Q: The target is Ribonuclease P protein component 2, from the Asgard group of archaea, and the binder is a nanobody.
Target sequence: MKAEKHRYIAFEIISKINEITEEKLLNTIWHQLYTLYGEHGTSKMGLWLMNFDPKNKKGILRCNLKELDKLRTALATITSFDRKKQPEVIFYIIGISGTIKTIKEKYFLEK
Starting binder, the first parent sequence: DVQLVESGGGLVQPGGSLRLSCAASESISSDMILAWYRQGPGEQRELVAVIFGDGVLHYADSVKGRFTISRDNAKNMVYLLMSNLRPEDTAVYYCNRKSRRPWGQGTQVTVSS

Here is the predicted structure of the unmutated complex.
């Protein structure tokens, strides 16, 4: 069987930006992944945005287990949206888990 | 939410060409990452091509040099121009935003002599 194992990453974006949309978030993450790893390196990411609060800038991403380090590196190296040169964001990883239940119970406690 | 409807599929001979179209129900923003995927008989759905709002393009190795993705935000359209088609390109083709659901019904492309 070829079942993919997944990892869930709870994150917060620290920024002066008032609100970040899901589409701008995904655009920025995917652009960074392609920049770092190319087409071949990103082909198996399995990236999904499971939950995201645009105003509080907190959310949960899912990726394939084998691709976790690529996602962590992409998040750590993003400094801005819209490819601006001035740093305006920091991605803070709150926690990582193999199940969405655990990540919601352990790291969010809200909702 | 944004619905994407695929069209333009059909039966074509090996070596032929076909242009697929994808119509969006709402305005396509520059933040949307648009992509074509395909699923062959008994296979998993795979990414074929990606286009960012700034014009950056990415292709699967299997179609590079033969397929061209494009977007027309003013018309809410995404296209896939397929050239030099091969039997292994036979699949249902889907248009979607990257990392988004739900999938449309897709459009069947069959390459057969």
């Amino acid at each position: 069987m070829k079942a993919e194992k997944h990892r869930y990453i709870a994150f917060e974006i620290i920024s002066k930006i008032n609100e970040i949309t899901e589409e701008k978030l995904l655009n920025t993450i995917w652009h960074q992944l392609y920049t770092l790893y190319g087409e071949h390196g990103t082909s198996k990411m399995g990236l999904w945005l499971m939950n995201f609060d645009p105003k509080n800038k907190k959310g949960i991403l899912r990726c394939n287990l084998k691709e976790l380090d690529k996602l962590r590196t992409a998040l750590a190296t993003i400094t801005s949206f819209d490819r601006k040169k001035q740093p305006e964001v920091i991605f803070y990883i709150i926690g990582i888990s193999g199940t969405i239940k655990t990540i919601k119970e352990k790291y969010f406690l809200e909702k | 939410d944004v619905q994407l409807v695929e069209s333009g599929g059909g039966l074509v001979q090996p070596g032929g060409s076909l242009r697929l179209s994808c119509a969006a129900s709402e305005s396509i923003s520059s933040d949307m990452i648009l992509a074509w995927y395909r699923q062959g008989p008994g296979e998993q759905r795979e990414l074929v091509a990606v286009i960012f709002g700034d014009g950056v393009l990415h292709y699967a190795d299997s179609v590079k040099g033969r397929f061209t993705i494009s977007r027309d935000n003013a018309k809410n359209m995404v296209y896939l121009l397929m050239s030099n088609l091969r039997p292994e390109d036979t699949a249902v083709y889907y248009c979607n935003r990257k990392s988004r659901r739900p999938w449309g019904q897709g459009t069947q492309v069959t390459v057969s002599s």
Everything said here about structure or binding is a computed prediction, and no experiment has tested it. First, take I33L + R100H. In the parent sequence, Ile33 in CDR1 packs against the target's Asn27 and Trp30, while Arg100 in CDR3 forms salt bridges with Glu22 and Glu23 and lies against Leu26. Describe the change in predicted affinity resulting from this pair.

A: Predicted affinity falls sharply, so the parent sequence stays. The model finds no dependable placement for this mutant, which leaves no new contacts to read. Histidine is mostly uncharged at neutral pH, so weaker pairing with the two glutamates may contribute, but the pair doesn't separate the mutations.

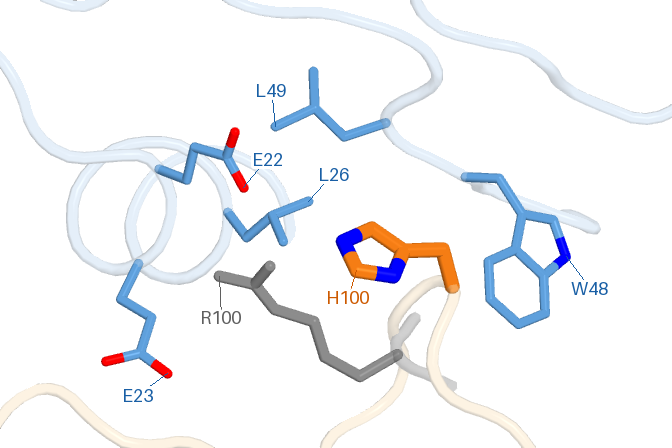
R100H with the mutant laid onto the parent's pose: old side chain gray, new one orange, and target residues, including Glu22, Glu23 and Leu26, blue. Only one of the repeated predictions is pictured each time, with dashes for its possible hydrogen bonds; some don't hold up in repeat predictions, and the text doesn't count them.

Q: Now I33L + R100H + R101E. Arg101, also in CDR3, packs against the target's Trp48; the other two residues touch what they did before. If we swap in this variant, does the binder hold onto the target any differently?

A: Yes, it is predicted to lose hold, again by a wide margin, and the parent sequence is kept. No trustworthy pose emerges. R101E reverses a charge beside a position that has just lost one, so CDR3 offers less positive charge to Glu22 and Glu23. That may matter, though three mutations changed together.

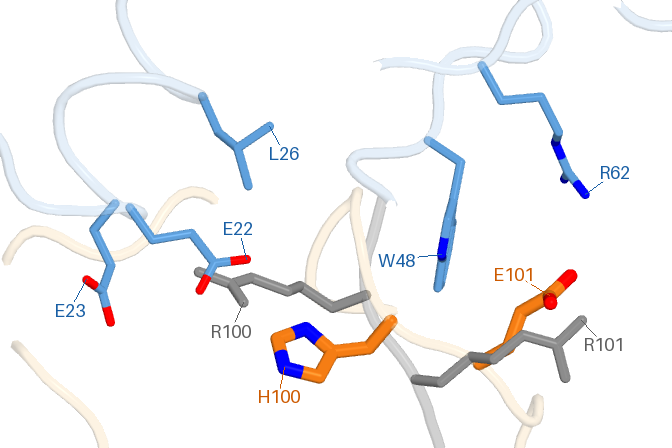
R100H and R101E near the target's Glu22, Glu23, Leu26 and Trp48.

Q: Next, M32Y + I33L + H58R. Met32 in CDR1 packs on the target's Glu23, Ile33 on Asn27 and Trp30, and His58 in CDR2 on Tyr34 and Glu39, with a hydrogen bond to Glu39. What happens to binding of the target when the binder carries all three?

A: Binding probably improves, and this mutant becomes the new parent sequence. Tyr32 still packs on Glu23, Leu33 now reaches Leu26 as well as Asn27 and Trp30, and Arg58 forms a salt bridge with Glu39. Asp31 gives up its salt bridge with the target's Lys24. Arginine's positive charge suits Glu39, a plausible part of the gain, but no single mutation can take the credit.

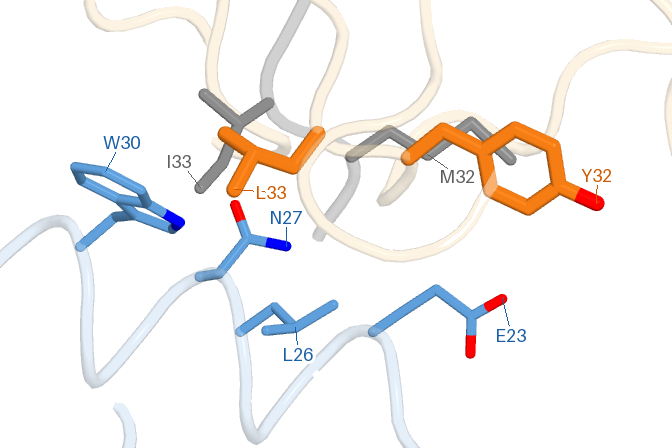
M32Y and I33L beside the target's Glu23, Leu26, Asn27 and Trp30.

Q: On that parent, R100H + R101E. Arg100 now has a salt bridge with the target's Glu22 only, and Arg101 makes just a slight contact with Trp48. Is this variant worth synthesizing if my goal is tighter predicted binding?

A: Probably not; predicted binding looks unchanged, and the parent sequence stays. His100 loses the salt bridge but gains a backbone-to-backbone hydrogen bond with Leu49, and Glu101 still only grazes Trp48. Elsewhere, Lys98 gains a hydrogen bond to the backbone of the target's Leu47, while Arg97 loses its salt bridge with Glu23. These gains and losses may roughly cancel. The same pair sat in the earlier triple that fared far worse, so its effect seems to depend on the rest of the binder.

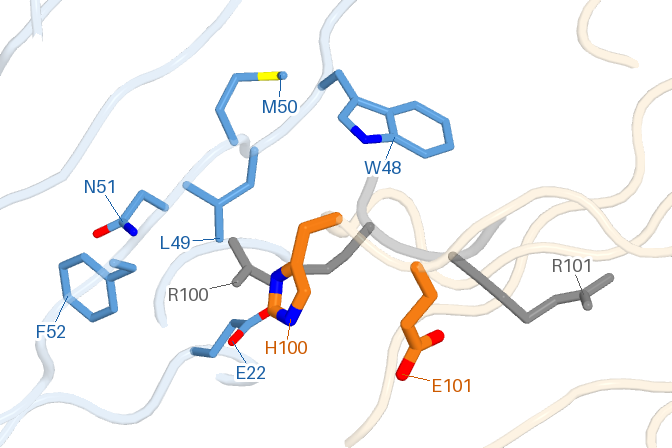
R100H and R101E near the target's Glu22, Trp48 and Leu49.

Q: L33N + Y59R. Leu33 packs on the target's Leu26, Asn27 and Trp30; Tyr59, in CDR2, has only a marginal contact with Glu39. Could you give me your verdict: a help, a hindrance, or neither for binding the target?

A: A hindrance, and a large one by prediction; the parent sequence stands. The model commits to no pose. Asparagine is polar and smaller than leucine, so it probably suits the greasy surface of Leu26 and Trp30 poorly. Y59R can't be ruled out as a contributor.

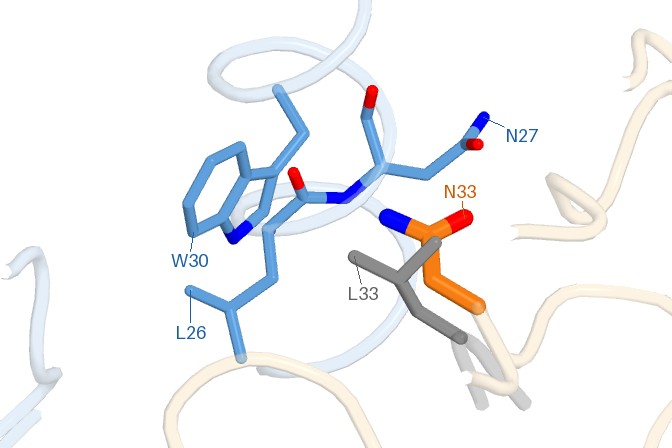
L33N facing the target's Leu26, Asn27 and Trp30.

Q: G53D + R100L. Gly53 in CDR2 makes a hydrogen bond to the target's Asn27 through its own backbone, and Arg100 holds its salt bridge with Glu22. Describe the change in predicted affinity.

A: Predicted affinity falls steeply, and the parent sequence is retained. There is no reliable pose to inspect. Leucine can't form a salt bridge with Glu22, and aspartate puts a side chain where glycine has none; either could hurt.

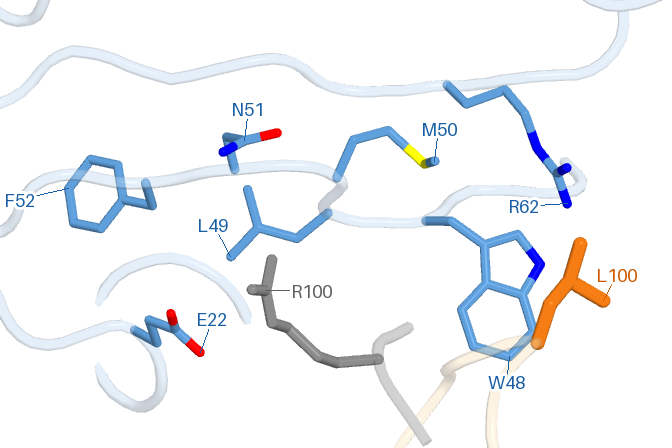
R100L, laid onto the parent's pose, near the target's Glu22, Trp48 and Leu49.

Q: L33K + F52K. Leu33 packs on the target's Leu26, Asn27 and Trp30, and Phe52 in CDR2 lies against Asn27, Trp30, His31 and Tyr34. If we swap in this variant, does the binder hold on any differently?

A: Yes, it is expected to lose hold, badly. The parent sequence is unchanged, and the mutant's placement is too uncertain to read. Two nonpolar side chains become charged ones facing a largely aromatic patch, which likely costs good packing.

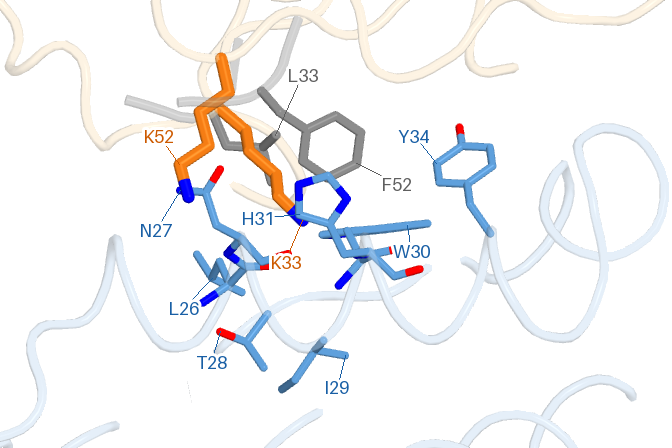
L33K and F52K, laid onto the parent's pose, near the target's Leu26, Trp30, His31 and Tyr34.

Q: G53L + Y59N. Gly53 still offers its backbone hydrogen bond to the target's Asn27, and Tyr59 only brushes Glu39. What happens to binding of the target?

A: Binding probably deteriorates, by a large margin, so nothing is carried forward. The prediction gives no firm pose. As with aspartate, leucine adds bulk at a glycine that sits close to the target, which may be the trouble, though Y59N changed too.

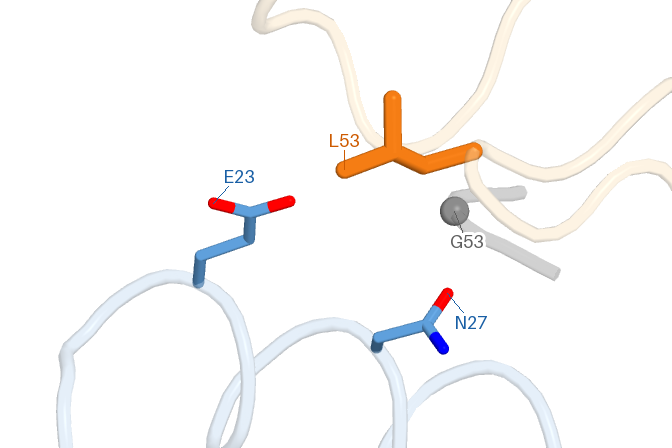
G53L beside the target's Glu23 and Asn27.

Q: D54S + S99L. Asp54 in CDR2 hydrogen-bonds to the target's His31. Ser99 in CDR3 packs on Leu26 and Trp48 and hydrogen-bonds to Trp30, to the backbone of Leu47 and, backbone to backbone, to Leu49. Is this one worth synthesizing for tighter predicted binding?

A: No, it probably binds far worse, and the parent sequence remains. No convincing pose appears. Leucine's side chain can't hydrogen-bond, so Ser99's polar contacts are a likely loss; the share due to D54S is unknown.

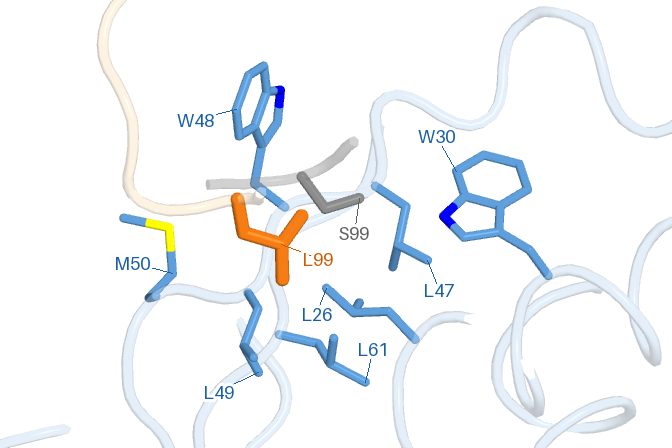
S99L, laid onto the parent's pose, near the target's Leu26, Trp30, Leu47 and Trp48.

Q: G53Y + D54E. These neighbors in CDR2 supply the backbone hydrogen bond to the target's Asn27 and the hydrogen bond to His31. Your verdict: help, hindrance, or neither?

A: A hindrance, again predicted to be large, so the parent sequence is kept. The model can't place the mutant with confidence. Glutamate keeps aspartate's charge but is longer, and tyrosine is far bulkier than glycine, so crowding is a reasonable guess.

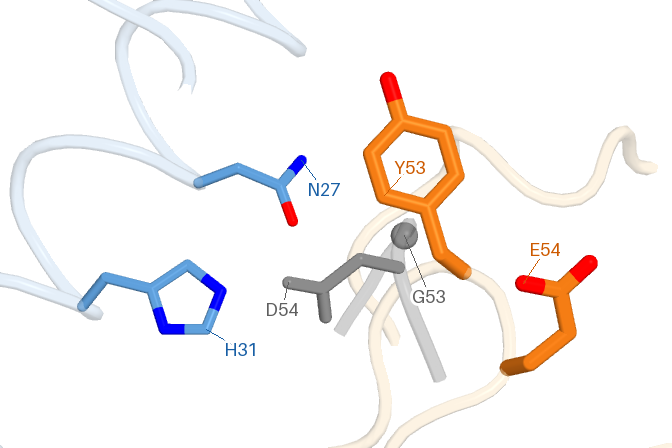
G53Y and D54E, laid onto the parent's pose, beside the target's Asn27 and His31.

Q: F52S + K98W. Phe52 packs on the target's Asn27, Trp30, His31 and Tyr34, and Lys98 in CDR3 packs on Trp30. Describe the change in predicted affinity.

A: Predicted affinity falls a long way, and the parent sequence holds its place. No pose is secure enough to interpret. Serine is too small and polar to replace phenylalanine's broad aromatic contact, a likely cost, while the effect of K98W can't be separated from it.

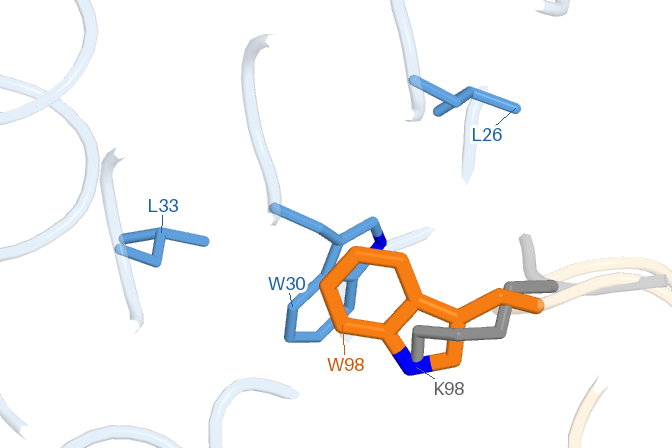
K98W, laid onto the parent's pose, near the target's Leu26 and Trp30.

Q: G53S + V56Q + S99W. Gly53 and Ser99 make the hydrogen bonds already described, and Val56 in CDR2 packs on the target's His31. Does the binder hold on any differently with these three?

A: Yes, it is predicted to lose hold, by a wide margin, and the parent sequence survives. Again the pose is unresolved. Tryptophan is much larger than serine and may not fit among Ser99's many contacts, but three changes at once leave the cause open.

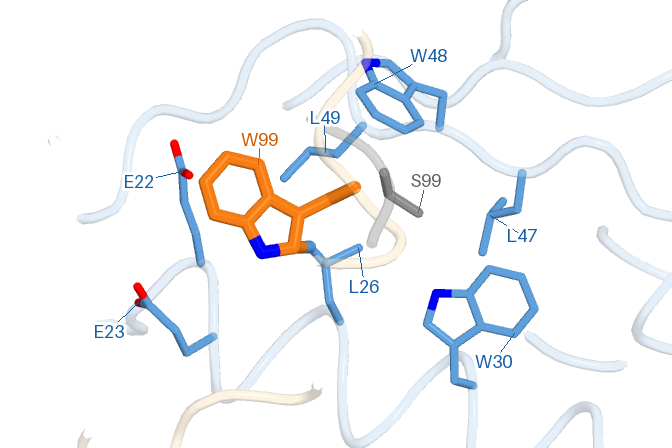
S99W near the target's Leu26, Trp30, Leu47 and Trp48.

Q: D31H + R58M. Asp31 in CDR1 packs on the target's Glu23 and hydrogen-bonds to Asn27 through its backbone; Arg58 packs on Tyr34 and Glu39, with a salt bridge to Glu39. What happens to binding?

A: Binding probably deteriorates greatly, so neither mutation is kept. The mutant has no well-defined pose. Methionine is uncharged and can't form a salt bridge with Glu39, which may explain part of the loss.

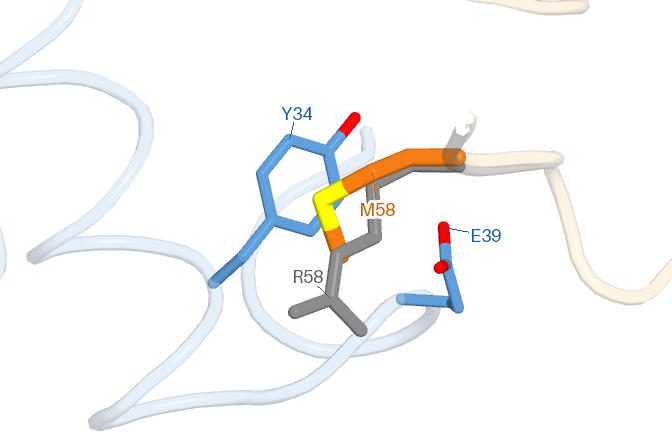
R58M, laid onto the parent's pose, beside the target's Tyr34 and Glu39.

Q: K98P + R101E. Lys98 packs on the target's Trp30, and Arg101 barely reaches Trp48. Is this variant worth synthesizing if I want tighter predicted binding?

A: Yes, likely worth it: predicted binding is far stronger, and both mutations join the parent sequence. Pro98 still packs on Trp30, and Glu101 now packs on Trp48. Proline is nonpolar and stiffens the backbone, which may steady CDR3 against Trp30. R101E came without a gain earlier, alongside R100H, but the two mutations here are not separated.

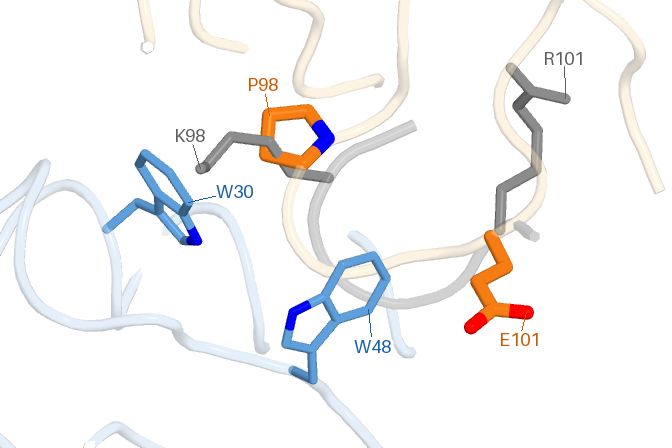
K98P and R101E beside the target's Trp30 and Trp48.

Q: D31F + P98N, on this newer parent. Asp31 keeps its backbone hydrogen bond to the target's Asn27, and Pro98 packs on Trp30. A help, a hindrance, or neither?

A: A hindrance, and a severe one by prediction; the parent sequence stays. No settled pose is found. Asparagine is polar and lacks proline's stiffness, so it may serve Trp30 less well, though D31F could be equally to blame.

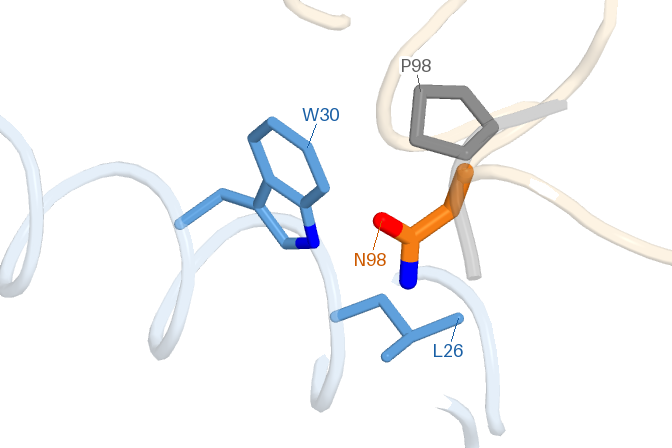
P98N, laid onto the parent's pose, near the target's Leu26 and Trp30.

Q: F52T + G53Q + R100H. Phe52 packs on the target's Trp30, His31 and Tyr34, Gly53 hydrogen-bonds to Asn27 through its backbone, and Arg100 packs on Glu22 and Leu26, with salt bridges to Glu22 and Glu23. Describe the change in predicted affinity.

A: Predicted affinity falls drastically, and the parent sequence is not replaced. The binder lands in a different pose: Thr52 just grazes Ile14, Gln53 has no lasting contact, and His100 only skims Glu88. Losing phenylalanine's aromatic surface probably weakens the original site, but the three mutations can't be told apart.

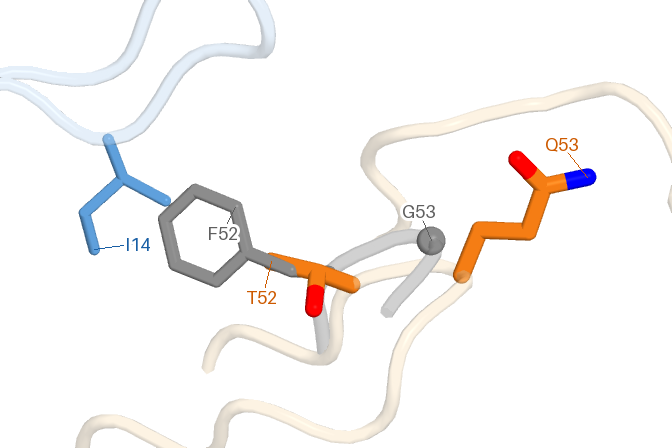
F52T and G53Q near the target's Ile14, with the old binder laid onto the new pose.

Q: Which design is best overall?

A: The one carrying M32Y + I33L + H58R + K98P + R101E, predicted to bind far better than the starting binder.
Best design: DVQLVESGGGLVQPGGSLRLSCAASESISSDYLLAWYRQGPGEQRELVAVIFGDGVLRYADSVKGRFTISRDNAKNMVYLLMSNLRPEDTAVYYCNRPSREPWGQGTQVTVSS

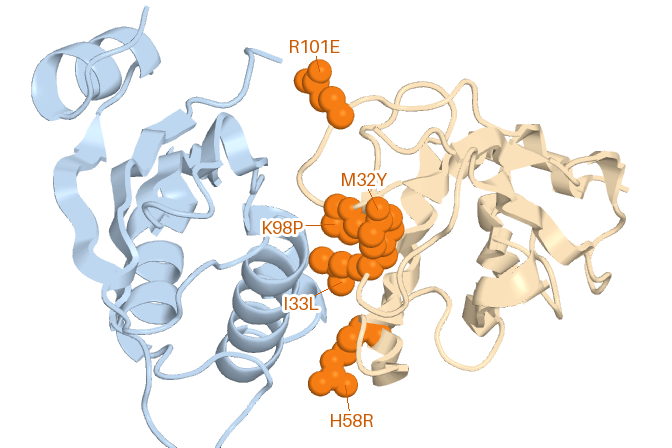
The whole complex, target pale blue and binder pale orange, with the side chains that differ from the start as orange spheres.

Q: So what does this target want from a binder?

A: The predictions favor a nonpolar and aromatic core around the target's Trp30. Leucine suits position 33 and phenylalanine position 52; polar or charged replacements at either appear only in mutants predicted to bind far worse. Proline at 98 belongs to the best design, while tryptophan and asparagine there came with losses.

Around that core, small and polar residues matter. The predictions favor keeping Gly53, since all five replacements tried came with large losses, and Ser99, whose hydrogen bonds neither leucine nor tryptophan preserved in a confident pose. Asp54, beside His31, and Asp31 are also safer left alone.

At the edges, charge helps. Arg100 faces Glu22 and Glu23; histidine there was tolerated once but otherwise came with large losses. Arg58 suits the area near Tyr34 and Glu39, though its salt bridge is absent from the final predicted interface. Glu101 can pack on Trp48, but its value depends on its companions. All of these mutations were tested in groups, so each lesson is a lean, not a proof. Above all, the predictions favor avoiding any side chain at 53, polar swaps at 33 and 52, and loss of hydrogen bonding at 99.